# Substitutions in a minibinder against a PadR regulator

Our target is a PadR-family DNA-binding transcriptional regulator from Actinomycetes.

Target sequence: MWIDILLLAKLAGEPMHGYELRKAVEASTGHTLSNNSLYPTLRRFVDAGAVSRSAEEQEAKPPRHVYTITDVGRELLHDMLADFPGELALSQEEFLARVGNFGWLNQAERARVLGVRKQALTAEHARLTALAAGQADPWSRAALRHVLGKFDAELRWLAELETEPRRDA

Starting binder sequence: MDAEEELERKLDKANLSPKQKKYVRALFNYFRSYYRENGGSGDSSDSYALKIVMRFLRRRLRR

The predicted pose of the binder on its target:
Amino acid sequence: MWIDILLLAKLAGEPMHGYELRKAVEASTGHTLSNNSLYPTLRRFVDAGAVSRSAEEQEAKPPRHVYTITDVGRELLHDMLADFPGELALSQEEFLARVGNFGWLNQAERARVLGVRKQALTAEHARLTALAAGQADPWSRAALRHVLGKFDAELRWLAELETEPRRDA
Amino acid sequence: MDAEEELERKLDKANLSPKQKKYVRALFNYFRSYYRENGGSGDSSDSYALKIVMRFLRRRLRR
């Protein structure tokens, strides 16, 4: 889902060709995006009416396609950002795609997304803490402690994000 | 019991505008295609799409 979010968010900024869109997502995330991920997703957007596609004529070359977000696409983007399902709540990519686009959400919607993430991290941290306590092998414990440290850092960051929407008087 | 028939029944009951119903149908088709392209089956994709659409509707209606 995070790929779909990021593609729509880039198109919400301006119309783009497929290759420009791929580069924009790669540049902003550091993730490599294949044509087998990009173009099936763009087709789904076009078929759903979320994105319009037009051909840009080129001399002596096949036409390029320009993609433009529609009002349907803006509603879809908003709904995907506001919805953070529990089954995705431990995914960093799914969370960061939403946080990076919190400008689309009101304060209550942001709080719900952060709450889902916090609940999932807290539950997984408790599970891994119990697992580490039962681990006799010192190398396995060291690996688990490192993972727990990452969860601790993430939970601290969530606390910072929870204060970000505060309004100044 | 077809997922599309269930969707239409729920849309008829939800007191939605024609524009909102059009949007919900677009959502259903989008998520059905999404699931199928990410390793889902045809029957599973209808159930997945309906689940997602119903979650979005419940969230909107409970505001």
């Amino acid at each position: 889902m995070w790929i779909d979010i990021l593609l729509l968010a880039k198109l919400a900024g301006e119309p783009m060709h497929g290759y420009e869109l791929r580069k924009a997502v790669e540049a902003s995330t550091g993730h490599t995006l294949s044509n087998n991920s990009l173009y099936p997703t763009l087709r789904r957007f076009v078929d759903a009416g979320a994105v319009s596609r037009s051909a840009e004529e080129q001399e002596a070359k096949p036409p390029r396609h320009v993609y433009t977000i529609t009002d349907v696409g803006r509603e879809l983007l908003h709904d995907m950002l506001a919805d953070f399902p529990g089954e995705l709540a431990l995914s960093q990519e799914e969370f960061l795609a939403r946080v990076g686009n919190f400008g689309w959400l009101n304060q209550a919607e942001r709080a719900r997304v952060l709450g889902v993430r916090k609940q999932a991290l807290t539950a997984e941290h408790a599970r891994l803490t119990a697992l580490a306590a039962g681990q006799a092998d010192p190398w396995s414990r060291a690996a688990l402690r490192h993972v727990l440290g990452k969860f601790d850092a993430e939970l601290r960051w969530l606390a910072e994000l929870e204060t970000e929407p505060r309004r100044d008087a | 019991m077809d997922a599309e028939e269930e969707l239409e029944r729920k849309l008829d009951k939800a007191n939605l505008s024609p524009k909102q119903k059009k949007y919900v149908r677009a959502l259903f088709n989008y998520f059905r295609s999404y699931y199928r392209e990410n390793g889902g089956s045809g029957d599973s994709s209808d159930s997945y799409a309906l689940k997602i659409v119903m979650r979005f509707l419940r969230r909107r209606l409970r505001r």

Every structure and binding outcome here is a computational prediction, and none comes from an assay.

## Arg60→Lys

According to the prediction, the Arg60→Lys variant binds far better than the starting design. In the binder's third helix, arginine pairs with the target's Asp79, whereas lysine pairs with both Asp79 and Glu75. Meanwhile, binder Arg59 switches from target Asp79 to Asp83, and binder Leu27 meets target Leu76. Spreading positive charge across these acids probably helps. This becomes our working design.

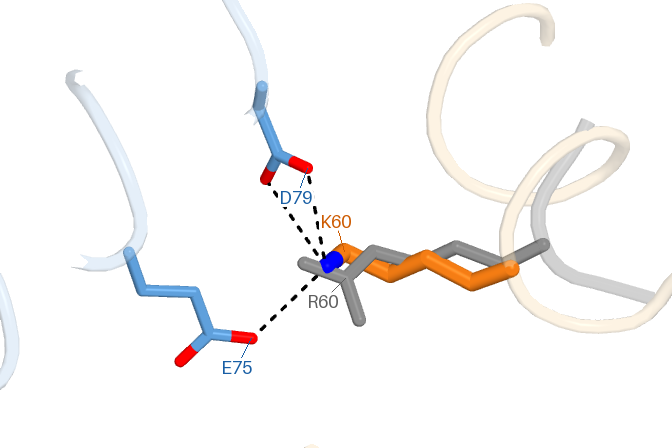
Arg60→Lys, with the old side chain in gray, the new one in orange, and target Glu75 and Asp79 in blue. Only one of the repeated predictions is pictured each time, with dashes for its possible hydrogen bonds; a bond that most other predictions lack is treated as absent in the text.

## Tyr30→Glu

Tyr30→Glu shows a large predicted loss in affinity. From the binder's second helix, tyrosine hydrogen-bonds to target Asp4 and nestles among Arg44, Phe45, Ala48 and Leu76. The variant cannot be placed reliably, so we have no new contacts to read. A carboxylate presumably suits neither the nonpolar surface nor the nearby acid. We keep tyrosine.

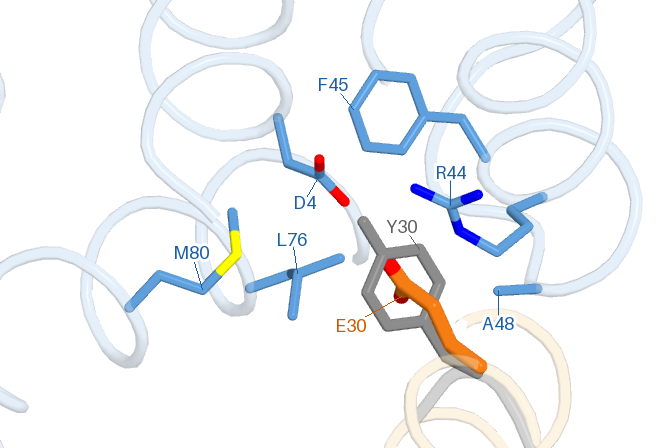
Tyr30→Glu laid onto the earlier pose, with target Asp4, Arg44, Phe45, Ala48, Leu76 and Met80.

## Phe56→Gln

With Phe56→Gln in place, the binder is expected to bind far worse. The third-helix ring lies against target Asp79 and Asp83. Glutamine retains only Asp79, adding a hydrogen bond to its backbone, while binder Leu27 and Phe31 both lose target Leu76. Despite the acidic neighbours, this position seems to prefer a nonpolar side chain. Phenylalanine stays.

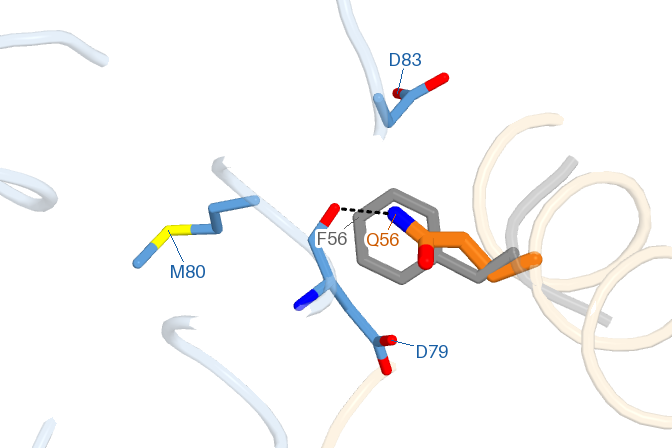
Phe56→Gln beside target Asp79, Met80 and Asp83.

## Asn38→Tyr

For Asn38→Tyr, the computed effect on binding is strongly unfavorable. Both side chains, on the second helix, only graze target Arg44, and binder Glu37 stops resting against that arginine. These small changes do not explain so large a loss. We keep asparagine.

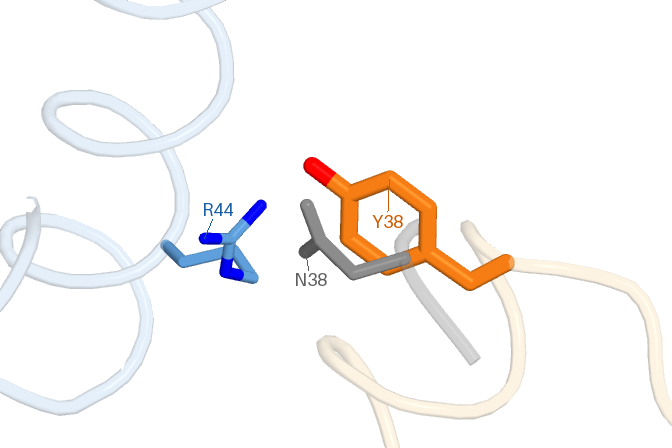
Asn38→Tyr near target Arg44.

## Tyr23→Phe

The modeled complex suggests that Tyr23→Phe loosens binding. This second-helix tyrosine hydrogen-bonds to target Asp79 and the backbone of Glu75 and Leu76. Phenylalanine still touches the latter two, but loses the bonds and target Val72. Other contacts shift too, with binder Phe31 trading target Leu76 for Met80, so we cannot blame the missing bonds alone. Tyrosine stays.

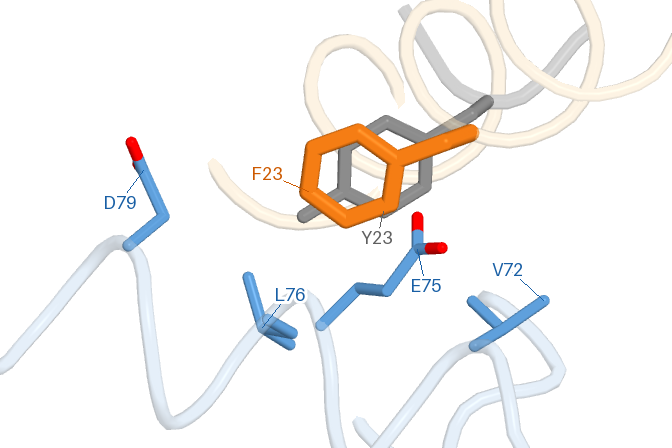
Tyr23→Phe with target Val72, Glu75, Leu76 and Asp79.

## Arg59→Pro

The prediction has Arg59→Pro binding far worse than the working design. Although close to the target's positive Arg112, this arginine leans on target Ala82 and forms a salt bridge with Asp83. Proline makes no lasting contact, and it may also distort the third helix. We set it aside.

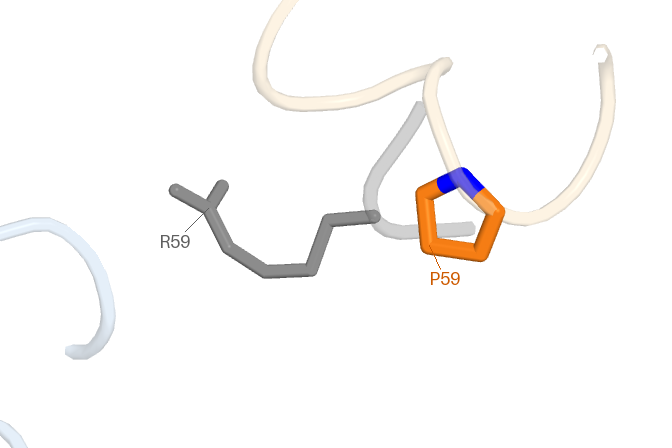
Arg59→Pro, with the old binder laid onto the new pose and no target residue close enough to draw.

## Arg59→Tyr

Arg59→Tyr gives a large loss in computed affinity. Tyrosine fits a helix more readily than proline, yet it also gives up target Ala82 and Asp83 without finding a steady partner. Together, these designs suggest that arginine's charge and reach matter here, and it remains.

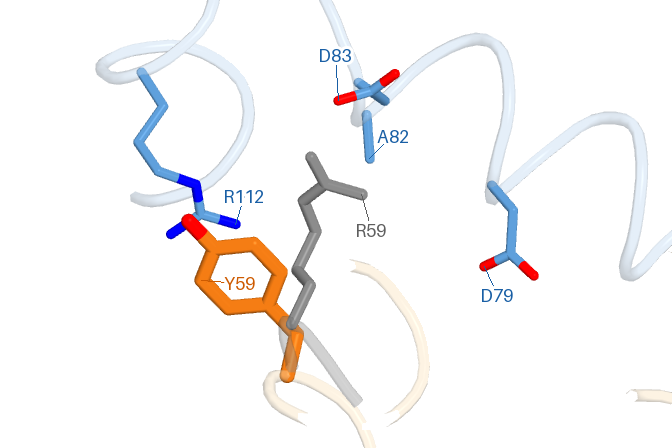
Arg59→Tyr with target Asp79, Ala82, Asp83 and Arg112.

## Leu27→Ala

With Leu27→Ala, we have a design predicted to bind better. In the second helix, leucine presses against target Leu76, which alanine hardly reaches. But notice the gains elsewhere: binder Tyr30 settles against target Asp4, and binder Tyr48 hydrogen-bonds to target Glu87. A smaller residue may let the helices seat more comfortably. This is our new working design.

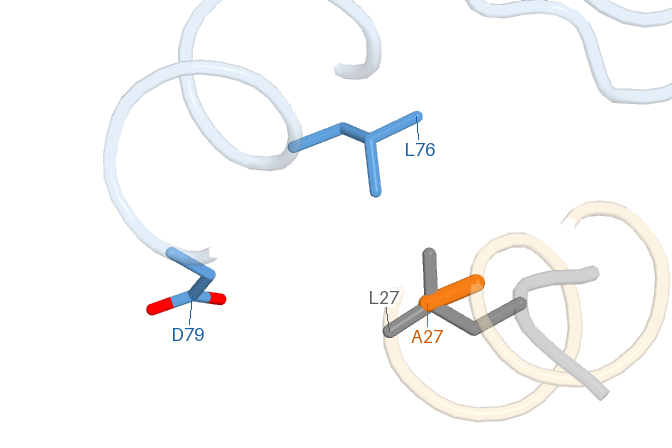
Leu27→Ala beside target Leu76 and Asp79.

## Tyr23→Glu, Ala27→Leu and Tyr35→Phe

Taking Tyr23→Glu, Ala27→Leu and Tyr35→Phe together, all in the second helix, the predicted effect is strongly unfavorable. The binder adopts a different pose. Position 23 leaves the target's Val72–Asp79 stretch and puts its new negative charge beside target Asp47. Binder Leu27 lands on target Arg44, while position 35 keeps target Met1 and adds Pro85 and Leu88. We cannot single out a cause, and we carry none of them forward.

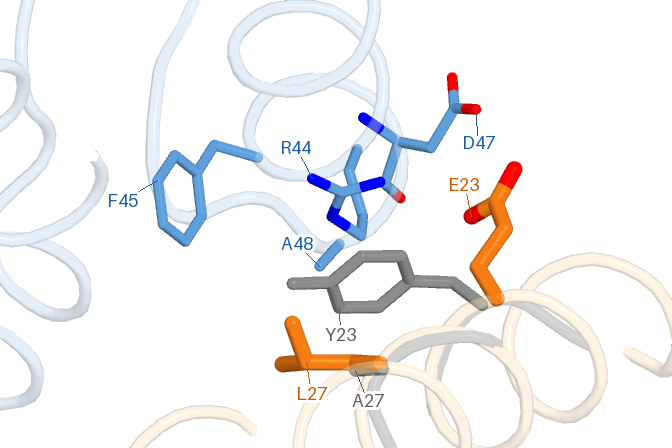
Tyr23→Glu and Ala27→Leu, with the old binder laid onto the new pose, near target Arg44, Phe45, Asp47 and Ala48.

## Phe56→Met

In the modeled complex, Phe56→Met leaves binding about the same. Methionine lies against target Asp79 and Asp83 just as the ring does. Recall glutamine: the comparison suggests that nonpolar bulk matters more here than aromaticity. The working design keeps phenylalanine.

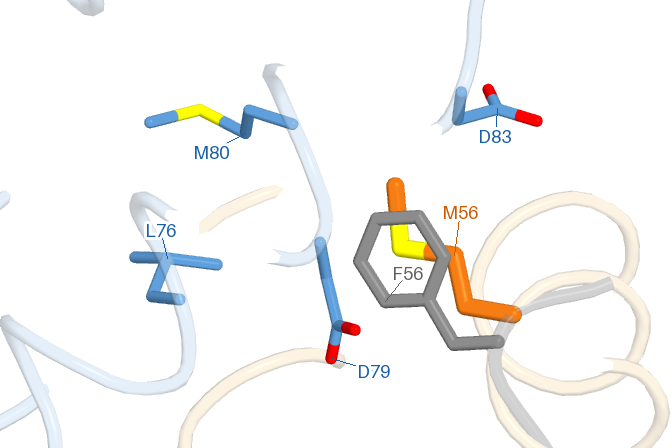
Phe56→Met with target Leu76, Asp79, Met80 and Asp83.

## Val24→Leu, Tyr34→Lys and Gly40→Asp

According to the prediction, the design combining Val24→Leu, Tyr34→Lys and Gly40→Asp binds better. Second-helix Tyr34 touches target Met1, Asp4 and Arg44 and hydrogen-bonds to Met1's backbone. Lysine gives up Met1 for a salt bridge with Asp4, while staying against the like-charged Arg44. Binder positions 24, in the same helix, and 40, in a loop, have no persistent target contact before or after. The bridge is a plausible contributor, but the effects are not separated. All three enter the working design.

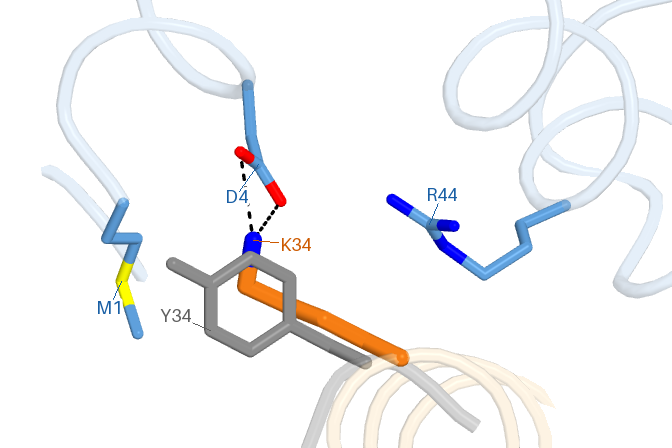
Tyr34→Lys with target Met1, Asp4 and Arg44.

## Tyr30→Leu, Tyr48→His and Phe56→Lys

Tyr30→Leu, Tyr48→His and Phe56→Lys together bring a large predicted loss in affinity. Leucine keeps target Arg44, Phe45 and Ala48 but loses Asp4 and Leu76. Histidine, in the third helix, drops the hydrogen bond to target Glu87. Lysine forms a salt bridge with target Asp79 but surrenders the ring's fit against Asp79, Met80 and Asp83. Any of these losses could matter, and we keep none of the substitutions.

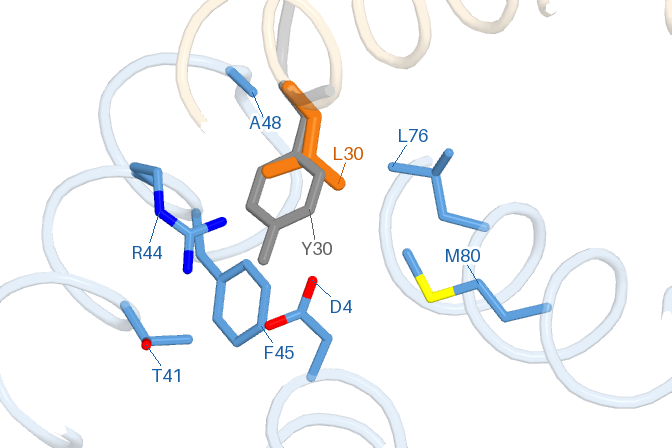
Tyr30→Leu among target Asp4, Thr41, Arg44, Phe45, Ala48, Leu76 and Met80.

## Lys34→Asp

With Lys34→Asp in place, binding is expected to weaken. Reversing the charge swaps the partners: aspartate pairs with target Arg44 and now faces a like charge in Asp4. Binder Lys51 also replaces Tyr48 at target Glu87. Complementing Asp4 may be worth more here than complementing Arg44. Lysine stays.

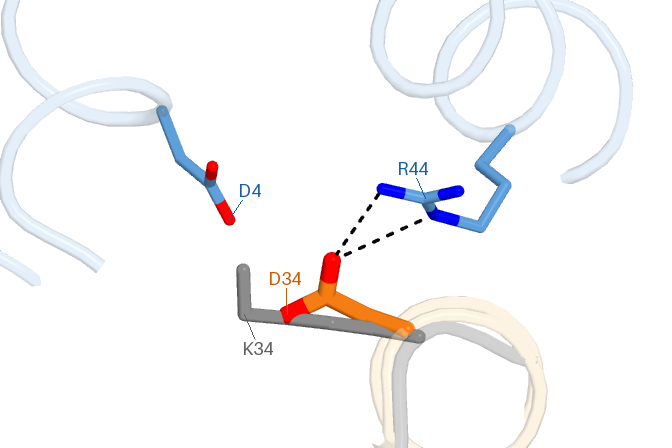
Lys34→Asp with target Asp4 and Arg44.

## Ala27→Tyr

For Ala27→Tyr, the computed verdict is unfavorable. Where alanine only brushes target Leu76, tyrosine contacts Glu75 and Leu76 and hydrogen-bonds to the latter's backbone. However, binder Tyr23 shifts toward target Asp71 and Val72, losing its own hydrogen bonds. As with leucine, bulk here seems to interfere with how the neighbours sit. We keep alanine.

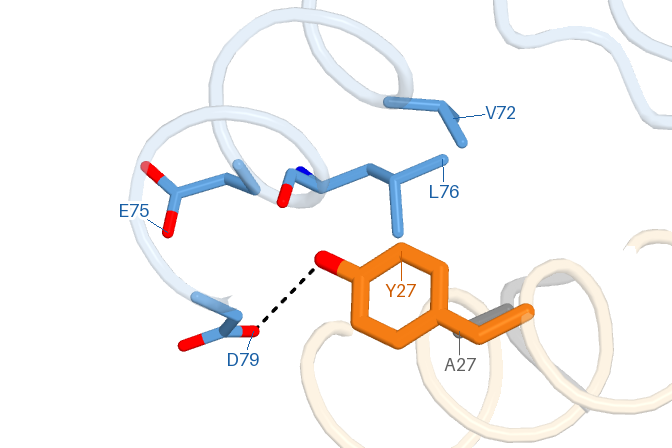
Ala27→Tyr beside target Val72, Glu75, Leu76 and Asp79.

## Tyr30→Phe

The modeled complex suggests that Tyr30→Phe makes little difference to binding. The hydrogen bond to target Asp4 disappears, but the ring still meets Asp4, Arg44, Phe45, Ala48 and Leu76. So the ring probably does most of the work. The working design is unchanged.

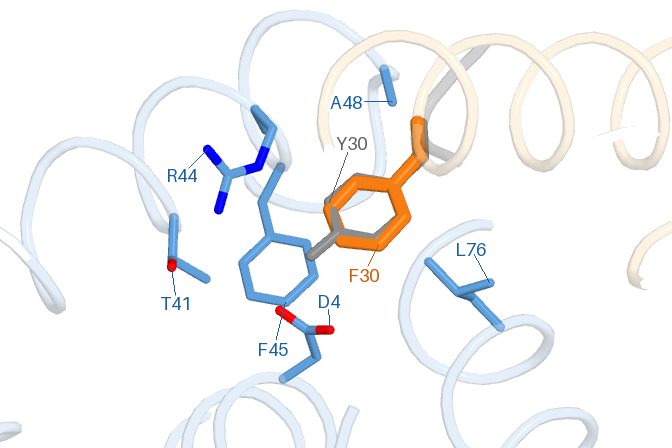
Tyr30→Phe among target Asp4, Thr41, Arg44, Phe45, Ala48 and Leu76.

## Tyr23→Val

The Tyr23→Val variant is predicted to bind about as well as the working design. Valine touches only target Glu75, with no hydrogen bonds, and binder Tyr30 and Phe31 lose target Leu76. In exchange, binder Lys22 reaches target Val72, and binder Arg59 bonds to the backbone of target Ala82. These gains may compensate, but the contacts do not settle why valine is tolerated when phenylalanine, in an earlier background, is not. Tyrosine stays.

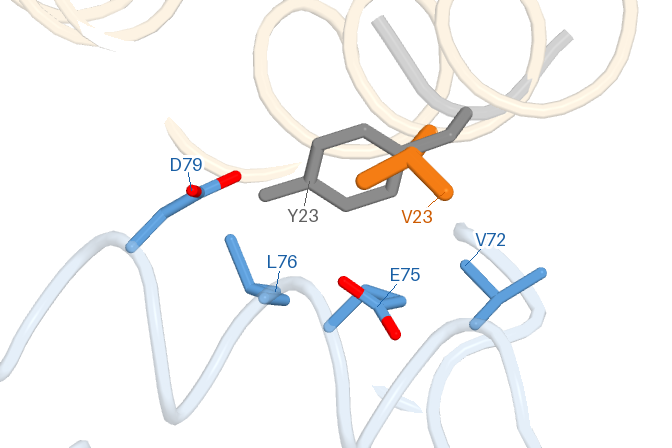
Tyr23→Val with target Val72, Glu75, Leu76 and Asp79.

## The final design and what the target wants

Our best design carries Val24→Leu, Leu27→Ala, Tyr34→Lys, Gly40→Asp and Arg60→Lys. It is predicted to bind far better than the starting design, with a confidently modeled interface.

Final sequence: MDAEEELERKLDKANLSPKQKKYLRAAFNYFRSKYRENGDSGDSSDSYALKIVMRFLRRKLRR

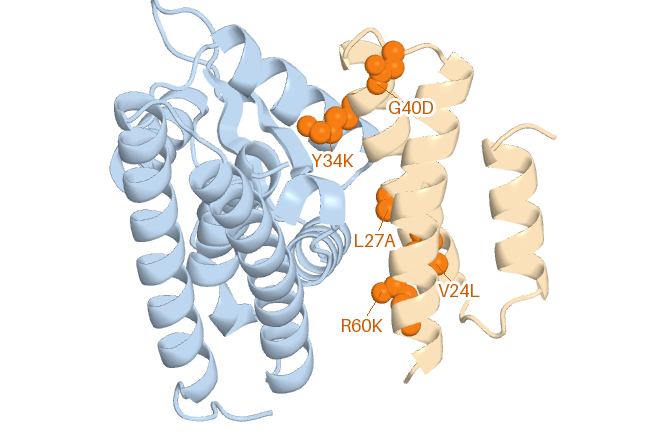
The final complex, with the target in pale blue, the binder in pale orange and the side chains that differ from the start as orange spheres.

So what do the predictions favor? On the binder's second helix, they favor an aromatic ring at 30, against the target's Phe45, Ala48 and Leu76, and a small residue at 27. At 34, they prefer lysine to aspartate beside target Asp4. Position 23 is less clear, accepting tyrosine or valine. Binder Phe31 covers nonpolar target residues and binder Glu37 pairs with target Arg43 and Arg44, though neither position is varied.

On the third helix, the predictions favor arginine at 59 and lysine at 60, facing the target's acidic stretch of Glu75, Asp79 and Asp83, with nonpolar phenylalanine or methionine at 56. They argue against an acid at 30 or 34, bulk at 27, tyrosine at 38, a polar residue at 56, and proline or tyrosine at 59.